# Nanobody design against a cyanobacterial DUF1436 protein

The target was a DUF1436 family protein from unclassified Cyanobacteriota, possibly a single domain of it. The site lay mainly across β-strands, with hydrophobic side chains mixed among polar and charged ones.

Target sequence: MSMVRVYLYGVDRKVLIPKMAQTEDGMLVETAPVEMFDVTDVDTWKAHVYKQLVEGLKYIKGKDQTTNPGSAILEKLNLSKWSDFERFSVMYIIHRGPKFISVYSTGRADDGMWTQGKSHRTFHPRAPLDIVVTEMVMDLLKEPEAIKKEPRLLLG

Starting nanobody: QVQLQESGGGLVQAGGSLRLSCAASGTTFSIYSMGWYRQAPGKEREFVATIIIDGSTNYADSVKGRFTISRDNAKNTVYLQMNSLKPEDTAVYYCAVYPIDIPAGRGDGGYWGQGTQVTVSS

Predicted complex (target, then binder):
Amino acid sequence: MSMVRVYLYGVDRKVLIPKMAQTEDGMLVETAPVEMFDVTDVDTWKAHVYKQLVEGLKYIKGKDQTTNPGSAILEKLNLSKWSDFERFSVMYIIHRGPKFISVYSTGRADDGMWTQGKSHRTFHPRAPLDIVVTEMVMDLLKEPEAIKKEPRLLLG
Amino acid sequence: QVQLQESGGGLVQAGGSLRLSCAASGTTFSIYSMGWYRQAPGKEREFVATIIIDGSTNYADSVKGRFTISRDNAKNTVYLQMNSLKPEDTAVYYCAVYPIDIPAGRGDGGYWGQGTQVTVSS
């Protein structure tokens, strides 16, 4: 099993890819480090997505044994609130399960929680990963321009 | 907002069975990972069973072959069938729900119920 989560954030279209791990209770969690790219640097971040899928998930005992990647994301984007990151981002997921590989986008529930979006693709579990990654990249690049940045006083 | 209500706990003789239920409201189950955890007096909370977003299940070694996690998306309910109960299964059992597994920046890691007591007498 492996998973990659790819965030696309803001009008500048930054791509953020956290490391993924599995805890002893089977949950899939984000950990440090978090890599950031310009969306236009397609070959570089596409190669990073592929690398993470091949490496698979690390096994950890619990969330408190990892650096919180949320702080890394906020620092890289010069943001103070996690909600500002979430509100102006979309997330794509590649999930390699035993029965199939899924590539899907996310949406937002009324309470602001991430939900499954409208885009969903499935592949045979032995599908070439470069094809799977290419399909996700093509779907992500079709995302419309992100919501304009929220106006705020920028003194820090 | 997700609200969780556990039910089905109680007193049972060793070797008996119980079925715990956790009803969720305010969201769609199909994109959630869900789990059951337990805490006995004076002990740390421990993992019992999870069902993750792809439908795969995980069990603590102490309950494998005796407990079964399942979900019914039409009823927004997750179940824990507990068979061949032992006195060491005595604990408060908590339901937890994690939307799209724990995303970065979320401090609480998910939604938790208030718990239901299970007591297994010899």
């Amino acid at each position: 099993m492996s998973m990659v989560r790819v965030y696309l954030y803001g009008v500048d279209r930054k791509v953020l890819i956290p490391k993924m791990a599995q805890t002893e209770d089977g949950m899939l969690v984000e950990t440090a480090p978090v890599e950031m790219f310009d969306v236009t640097d397609v070959d570089t971040w596409k190669a990073h997505v592929y690398k993470q899928l091949v490496e698979g998930l690390k096994y950890i005992k619990g969330k408190d044994q990892t650096t919180n990647p949320g702080s890394a994301i906020l620092e890289k984007l010069n943001l103070s609130k996690w909600s500002d990151f979430e509100r102006f981002s979309v997330m794509y997921i590649i999930h390699r399960g035993p029965k199939f590989i899924s590539v899907y986008s996310t949406g937002r529930a009324d309470d602001g929680m991430w939900t499954q979006g409208k885009s969903h693709r499935t592949f045979h579990p032995r599908a070439p990963l470069d094809i799977v990654v290419t399909e996700m990249v093509m779907d992500l690049l079709k995302e419309p321009e992100a919501i304009k940045k929220e106006p705020r006083l920028l003194l820090g | 907002q997700v609200q969780l209500q556990e039910s089905g706990g109680g007193l049972v003789q060793a070797g008996g069975s119980l079925r715990l239920s956790c009803a969720a409201s305010g969201t769609t189950f199909s994109i959630y990972s869900m789990g059951w955890y337990r805490q006995a007096p004076g002990k740390e909370r421990e993992f019992v069973a999870t069902i993750i977003i792809d439908g795969s299940t995980n069990y603590a070694d102490s309950v494998k072959g005796r407990f079964t996690i399942s979900r019914d998306n039409a009823k927004n309910t997750v179940y824990l069938q507990m068979n061949s109960l032992k006195p060491e299964d005595t604990a408060v059992y908590y339901c937890a729900v994690y939307p799209i597994d724990i995303p970065a920046g979320r401090g609480d890691g998910g939604y938790w119920g208030q718990g239901t007591q299970v007591t297994v007498s010899s």

All structures and binding outcomes here came from evaluating computer models, and none was measured. Residues are numbered sequentially along each chain, without an antibody numbering scheme.

At the start, the binder's Tyr37, Phe47 and Thr50 surrounded target Asp25, while its CDR3 loop made backbone hydrogen bonds to target Arg5 and Glu30 and rested on Met113 and Trp114. In each round, a script made replacements in the template, meaning the best design so far.

## Round 1: p.Ile31Lys/p.Ile52Trp/p.Asp54Tyr

With p.Ile31Lys/p.Ile52Trp/p.Asp54Tyr, the predicted association with the target seemed to deteriorate sharply. Binder Ile31 had leaned on target Thr115 and Gln116, Ile52 on target Met1, and Asp54 on target His95. The added charge or bulk may have fitted poorly, but the variant could not be placed reliably and was dropped.

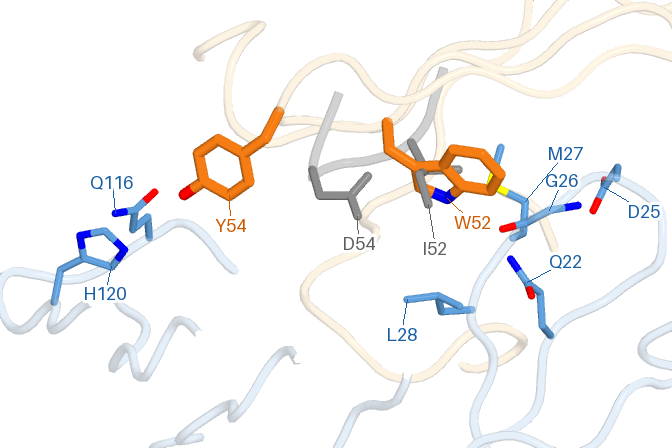
Replacements p.Asp54Tyr/p.Ile52Trp laid onto the earlier pose, with old side chains gray, new ones orange, and target residues including Gln22 and Met27 blue. Each close-up shows one of several predicted models, with close polar atoms joined by dashes; the text follows the consensus of the predictions, so the two can differ.

## Round 2: p.Asp54Leu/p.Ser56Asn

When it came to p.Asp54Leu/p.Ser56Asn, modelled binding got much worse. In CDR2, Asp54 had rested against target His95, and Ser56 had only grazed target Met1. No dependable pose emerged to explain the loss, and the template stayed.

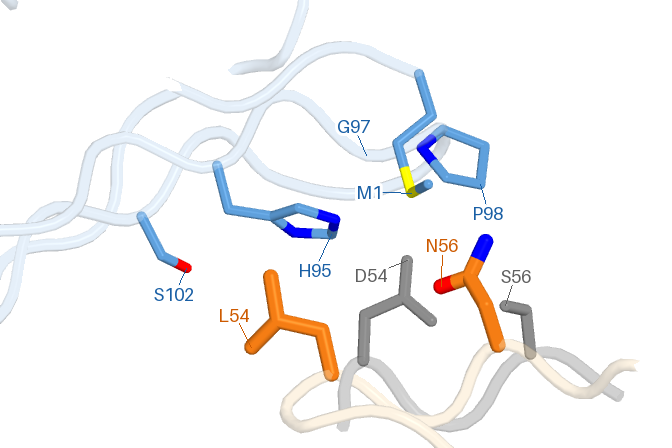
Replacements p.Asp54Leu/p.Ser56Asn with target Met1, His95 and Pro98.

## Round 3: p.Ile53Thr/p.Asp54Arg/p.Gly105Asn

Predicted affinity after p.Ile53Thr/p.Asp54Arg/p.Gly105Asn stood far below the template's. Beyond Asp54's contact with target His95, these positions had offered little: Ile53 brushed target Tyr104, and Gly105 target Gly70 and Trp82. The variant's placement was uncertain, leaving the cause open, and it was discarded.

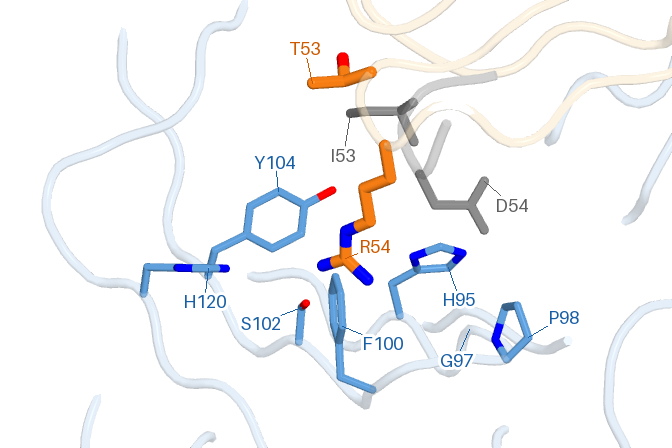
Replacements p.Asp54Arg/p.Ile53Thr laid onto the earlier pose, with target His95, Pro98 and Tyr104.

## Round 4: p.Pro103Phe/p.Gly105Pro/p.Tyr111His

Carrying p.Pro103Phe/p.Gly105Pro/p.Tyr111His, the binder was severely impaired in computed binding. Its Pro103 had sat against target Trp114, and its Tyr111 against target Met113. Removing one proline and putting another in place of a flexible glycine may have reshaped CDR3, though there was no trustworthy pose to check. Nothing was kept.

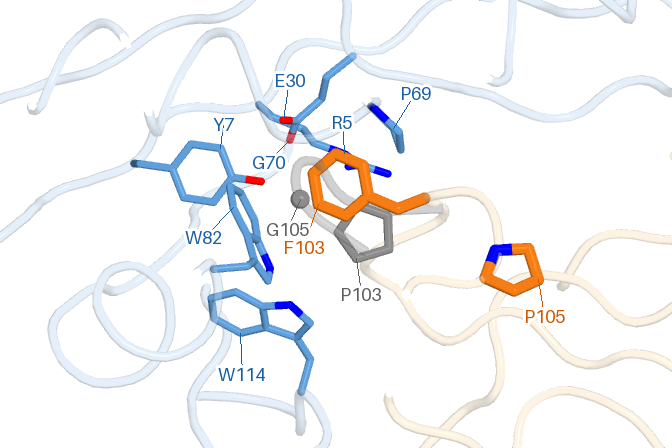
Replacements p.Pro103Phe/p.Gly105Pro with target Tyr7, Trp82 and Trp114.

## Round 5: p.Tyr98Arg/p.Asp101Trp

The modelled interaction between the target and the p.Tyr98Arg/p.Asp101Trp variant benefited. In CDR3, Arg98 preserved the tyrosine's contact with target Met27 and added a salt bridge to Asp25. Binder Asp101 had hardly reached the target, whereas Trp101 nestled against its Met3, Met91, Ile93, Thr106 and Trp114 and hydrogen-bonded to its Tyr104.

Charge pairing and the covering of a hydrophobic patch could each have helped, but their shares could not be separated. Both replacements entered the template.

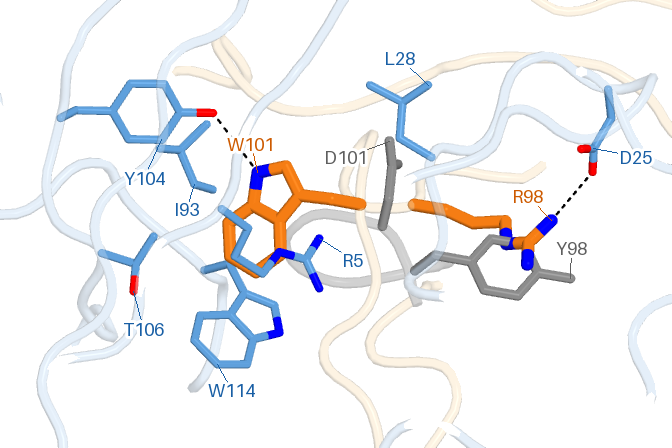
Replacements p.Asp101Trp/p.Tyr98Arg with target Asp25, Ile93, Tyr104 and Trp114.

## Round 6: p.Ser30Thr/p.Thr50Arg

If p.Ser30Thr/p.Thr50Arg were made, binding would be expected to be badly compromised. Binder Ser30 had only skimmed target Gln116, but Thr50 had hydrogen-bonded to the backbone of target Asp25. A long arginine may have crowded that spot. The variant found no reliable pose and was set aside.

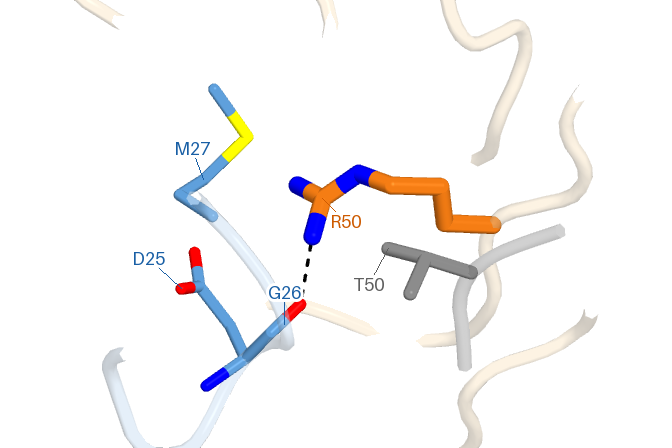
Replacement p.Thr50Arg with target Asp25, Gly26 and Met27.

## Round 7: p.Tyr32Pro/p.Gly105Arg

With p.Tyr32Pro/p.Gly105Arg, the computed association seemed to weaken greatly. In CDR1, Tyr32 had lain against target Met113 and hydrogen-bonded to the backbone of Trp114, while binder Gly105 grazed target Trp82. Losing the tyrosine's ring and hydroxyl, or enlarging the glycine, could have been responsible. No convincing pose emerged, and the template stayed.

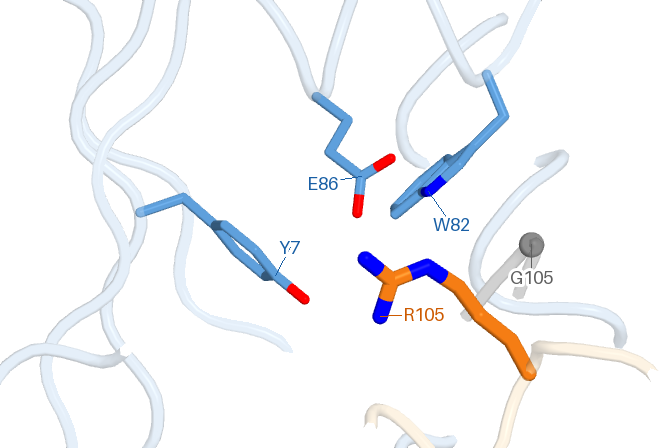
Replacement p.Gly105Arg laid onto the earlier pose, with target Tyr7, Trp82 and Glu86.

## Round 8: p.Ile53Glu/p.Asp54Tyr

As for p.Ile53Glu/p.Asp54Tyr, predicted binding got better. Binder Ile53 had lacked a steady partner, and Glu53 just reached target His95. Tyr54 kept the aspartate's contact with target Pro98 and extended to Lys99, perhaps because a ring offers more packing surface.

The pose also shifted: binder Tyr32 gained target Met27 and Leu28, while Trp101 left target Met91 and Ile93. The benefit therefore need not have been local. Both replacements were carried forward.

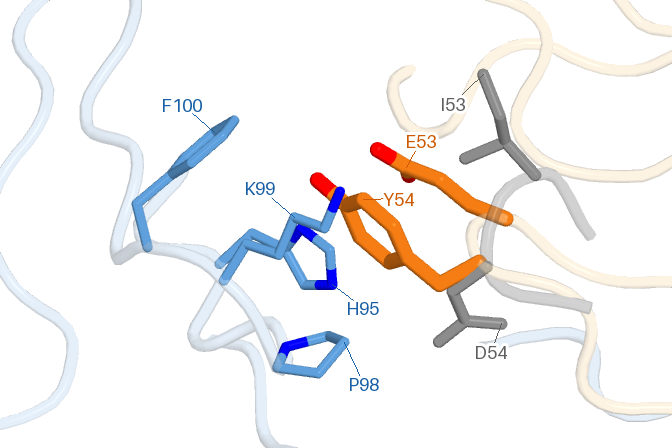
Replacements p.Asp54Tyr/p.Ile53Glu with target His95, Pro98 and Lys99, the old binder laid onto the new pose.

## Round 9: p.Tyr54Asp/p.Arg98Tyr/p.Pro103Ser

Computed affinity after p.Tyr54Asp/p.Arg98Tyr/p.Pro103Ser stood below the template's. In a shifted pose, binder position 54 lost target Lys99, while position 98 still touched target Met27. Ser103 hydrogen-bonded to target Arg5 but gave up the proline's packing against Met91 and Trp114. The new bond may not have repaid the lost hydrophobic contact, and the variant was dropped.

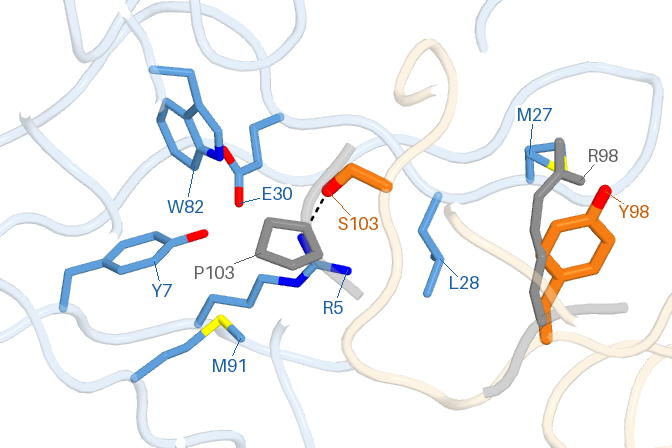
Replacements p.Pro103Ser/p.Arg98Tyr with target Arg5, Met27 and Met91.

## Round 10: p.Tyr54Asp/p.Asp108Asn

Carrying p.Tyr54Asp/p.Asp108Asn, the binder was heavily impaired in predicted binding relative to the template. Its Asp54 retained target Pro98 but not Lys99, and CDR3 position 108 had no stable contact before or after. Elsewhere, binder Tyr32 lost target Met27 and Leu28, while Trp101 gained target Met3 and Ile93. These mixed changes did not explain so large a fall. The template stayed.

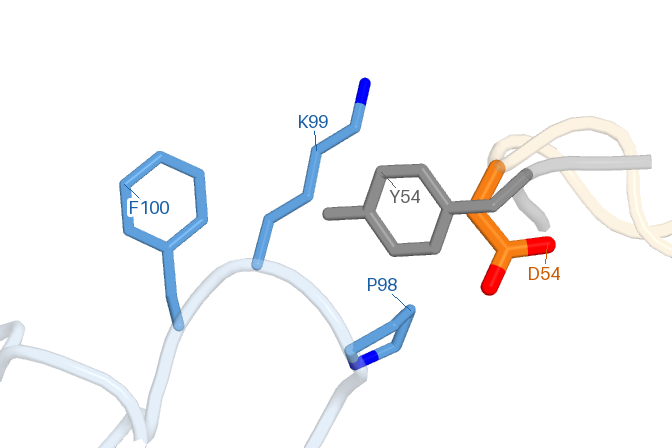
Replacement p.Tyr54Asp with target Pro98, Lys99 and Phe100.

## Round 11: p.Phe29Asp/p.Tyr54Asp/p.Asp108Asn

The predicted interaction between the target and the p.Phe29Asp/p.Tyr54Asp/p.Asp108Asn variant benefited. Binder position 54 moved from target Pro98 and Lys99 to Met1, and Asn108 brushed target Met27 and Pro69. In CDR1, Ser30 gained packing and a hydrogen bond with target Tyr104, and Tyr32 a hydrogen bond to target Gln22.

Only p.Phe29Asp distinguished this variant from the previous one, so it made the difference in this background. Yet Phe29 had made no lasting contact, and Asp29 scarcely reached target Gln116. It probably acted indirectly, perhaps by changing how CDR1 settled. All three replacements joined the template.

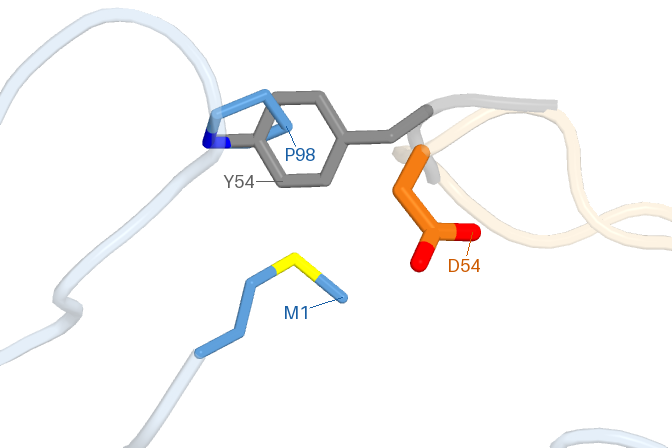
Replacement p.Tyr54Asp with target Met1 and Pro98, the old binder laid onto the new pose.

## Round 12: p.Ile52His/p.Gly105Phe

Were p.Ile52His/p.Gly105Phe made, binding would be expected to suffer greatly. Binder His52 traded the isoleucine's contact with target Gln22 for Met1 and Gly26, hydrogen-bonding to the latter's backbone. Phe105 pressed on target Pro69 and Trp82, which glycine had only skimmed.

However, binder Tyr32 lost its packing against target Gln22, as did Arg106 against target Trp114. The new contacts may have come at the expense of more useful ones, and neither replacement was kept.

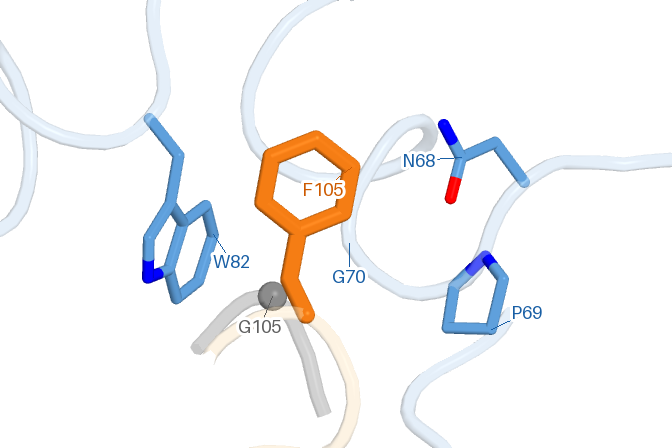
Replacement p.Gly105Phe with target Pro69, Gly70 and Trp82.

## Round 13: p.Glu53Val/p.Ala104Met

With p.Glu53Val/p.Ala104Met, the modelled association seemed to deteriorate. Binder Glu53 had touched target Met1, His95 and Pro98 and hydrogen-bonded to the histidine; nonpolar valine kept only Met1. Binder Met104 met target Val29 and Pro69 but lost alanine's contact with Met27 and its backbone hydrogen bond to Glu30.

The salt bridges from binder Arg98 and Arg106 to target Asp25 and Glu86 also vanished. Losing these polar links plausibly outweighed the new packing, and the template stayed.

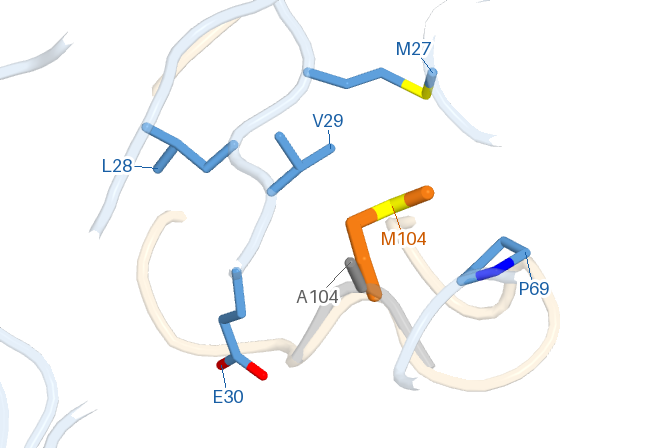
Replacement p.Ala104Met with target Met27, Val29, Glu30 and Pro69.

## Round 14: p.Ile52Leu/p.Asn58His/p.Asn108Thr

When it came to p.Ile52Leu/p.Asn58His/p.Asn108Thr, computed binding got worse. Binder Leu52 only grazed target Gln22, where isoleucine had packed, and position 108 remained peripheral. His58 lost the asparagine's hydrogen bond to the backbone of target Glu24, a possible cause that was not tested alone. The variant was discarded.

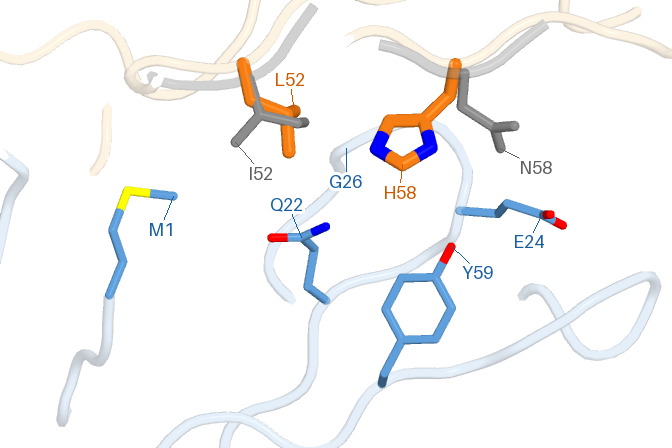
Replacements p.Ile52Leu/p.Asn58His with target Gln22, Glu24 and Tyr59.

## Round 15: p.Thr50Ile/p.Ile52Leu/p.Asn108Ser

Predicted affinity after p.Thr50Ile/p.Ile52Leu/p.Asn108Ser stood about level with the template's. Binder Ile50 lost threonine's hydrogen bond to the backbone of target Asp25 but lay against Asp25 and Gly26. This time Leu52 reached both target Gln22 and Met1, while Ser108 stayed marginal. Extra packing may have offset the missing bond. The template was retained.

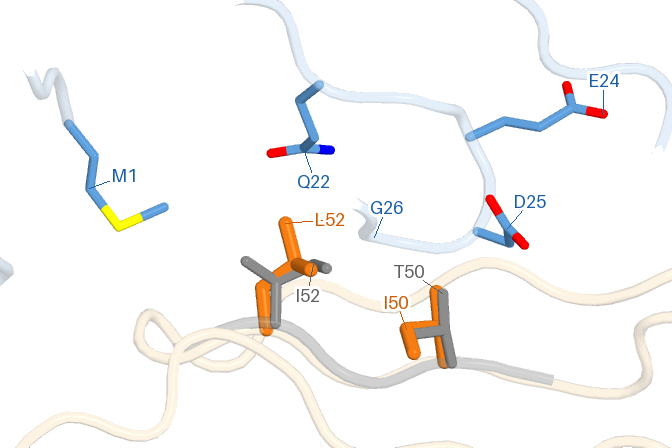
Replacements p.Thr50Ile/p.Ile52Leu with target Met1, Gln22, Asp25 and Gly26.

## Round 16: p.Ile100Trp/p.Ile102Met

Carrying p.Ile100Trp/p.Ile102Met, the binder was impaired in modelled binding. Both CDR3 positions kept their backbone hydrogen bonds to target Arg5. Trp100 exchanged target Met3 for Ile93 and Ser102, and Met102 lost target Met113. Binder Ser30 also parted from target Tyr104, and Trp101 from target Trp114, suggesting that the new side chains disturbed the surrounding fit. Neither was kept.

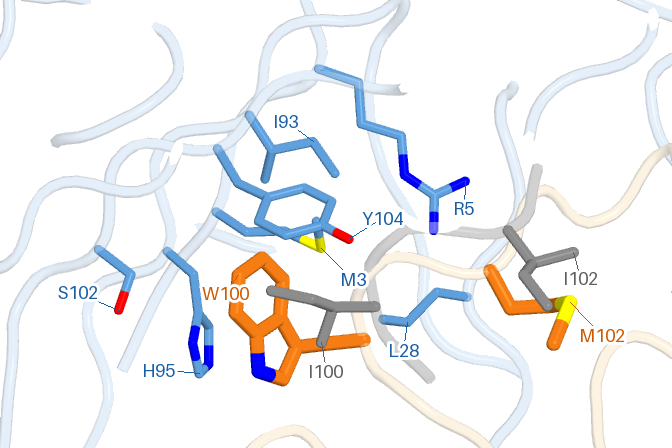
Replacements p.Ile100Trp/p.Ile102Met with target Met3, Arg5, Ile93 and Tyr104.

## What this target wants from a binder

The best design came from round 11 and was predicted to bind far better than the start, with a confidently modelled interface. It carried p.Phe29Asp/p.Ile53Glu/p.Tyr98Arg/p.Asp101Trp/p.Asp108Asn, position 54 having returned to aspartate.

Final nanobody: QVQLQESGGGLVQAGGSLRLSCAASGTTDSIYSMGWYRQAPGKEREFVATIIEDGSTNYADSVKGRFTISRDNAKNTVYLQMNSLKPEDTAVYYCAVRPIWIPAGRGNGGYWGQGTQVTVSS

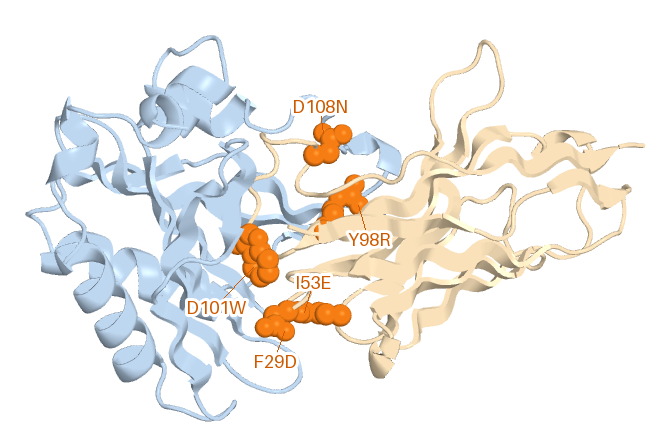
The final complex, with the target pale blue, the binder pale orange and side chains that differ from the start as orange spheres.

The predictions favored a hydrophobic CDR3 center flanked by arginines. Binder Arg98 and Arg106 paired with target Asp25 and Glu86. Between them, Trp101 finished against target Trp114, Thr115 and Gln116, and Pro103 against target Tyr7, Trp82, Met91 and Trp114. Backbone hydrogen bonds tied Ile100 and Ile102 to target Arg5, and the small Ala104 to target Glu30.

Outside CDR3, they favored hydrogen-bonding side chains: binder Ser30, Tyr32, Tyr37, Glu53 and Asn58 engaged target Tyr104, Gln22, Asp25, His95 and the Glu24 backbone, respectively. Aspartate was preferred at binder position 29 despite scant contact, and position 50 accommodated β-branched threonine or isoleucine.

The predictions disfavored variants that replaced the binder's Pro103 or Gly105, enlarged its Ile100 or Ala104, or put arginine at 50 or an aromatic ring at 52. Each came with other replacements, so these cautions remain tentative, but together they suggest avoiding added bulk where the binder already fits.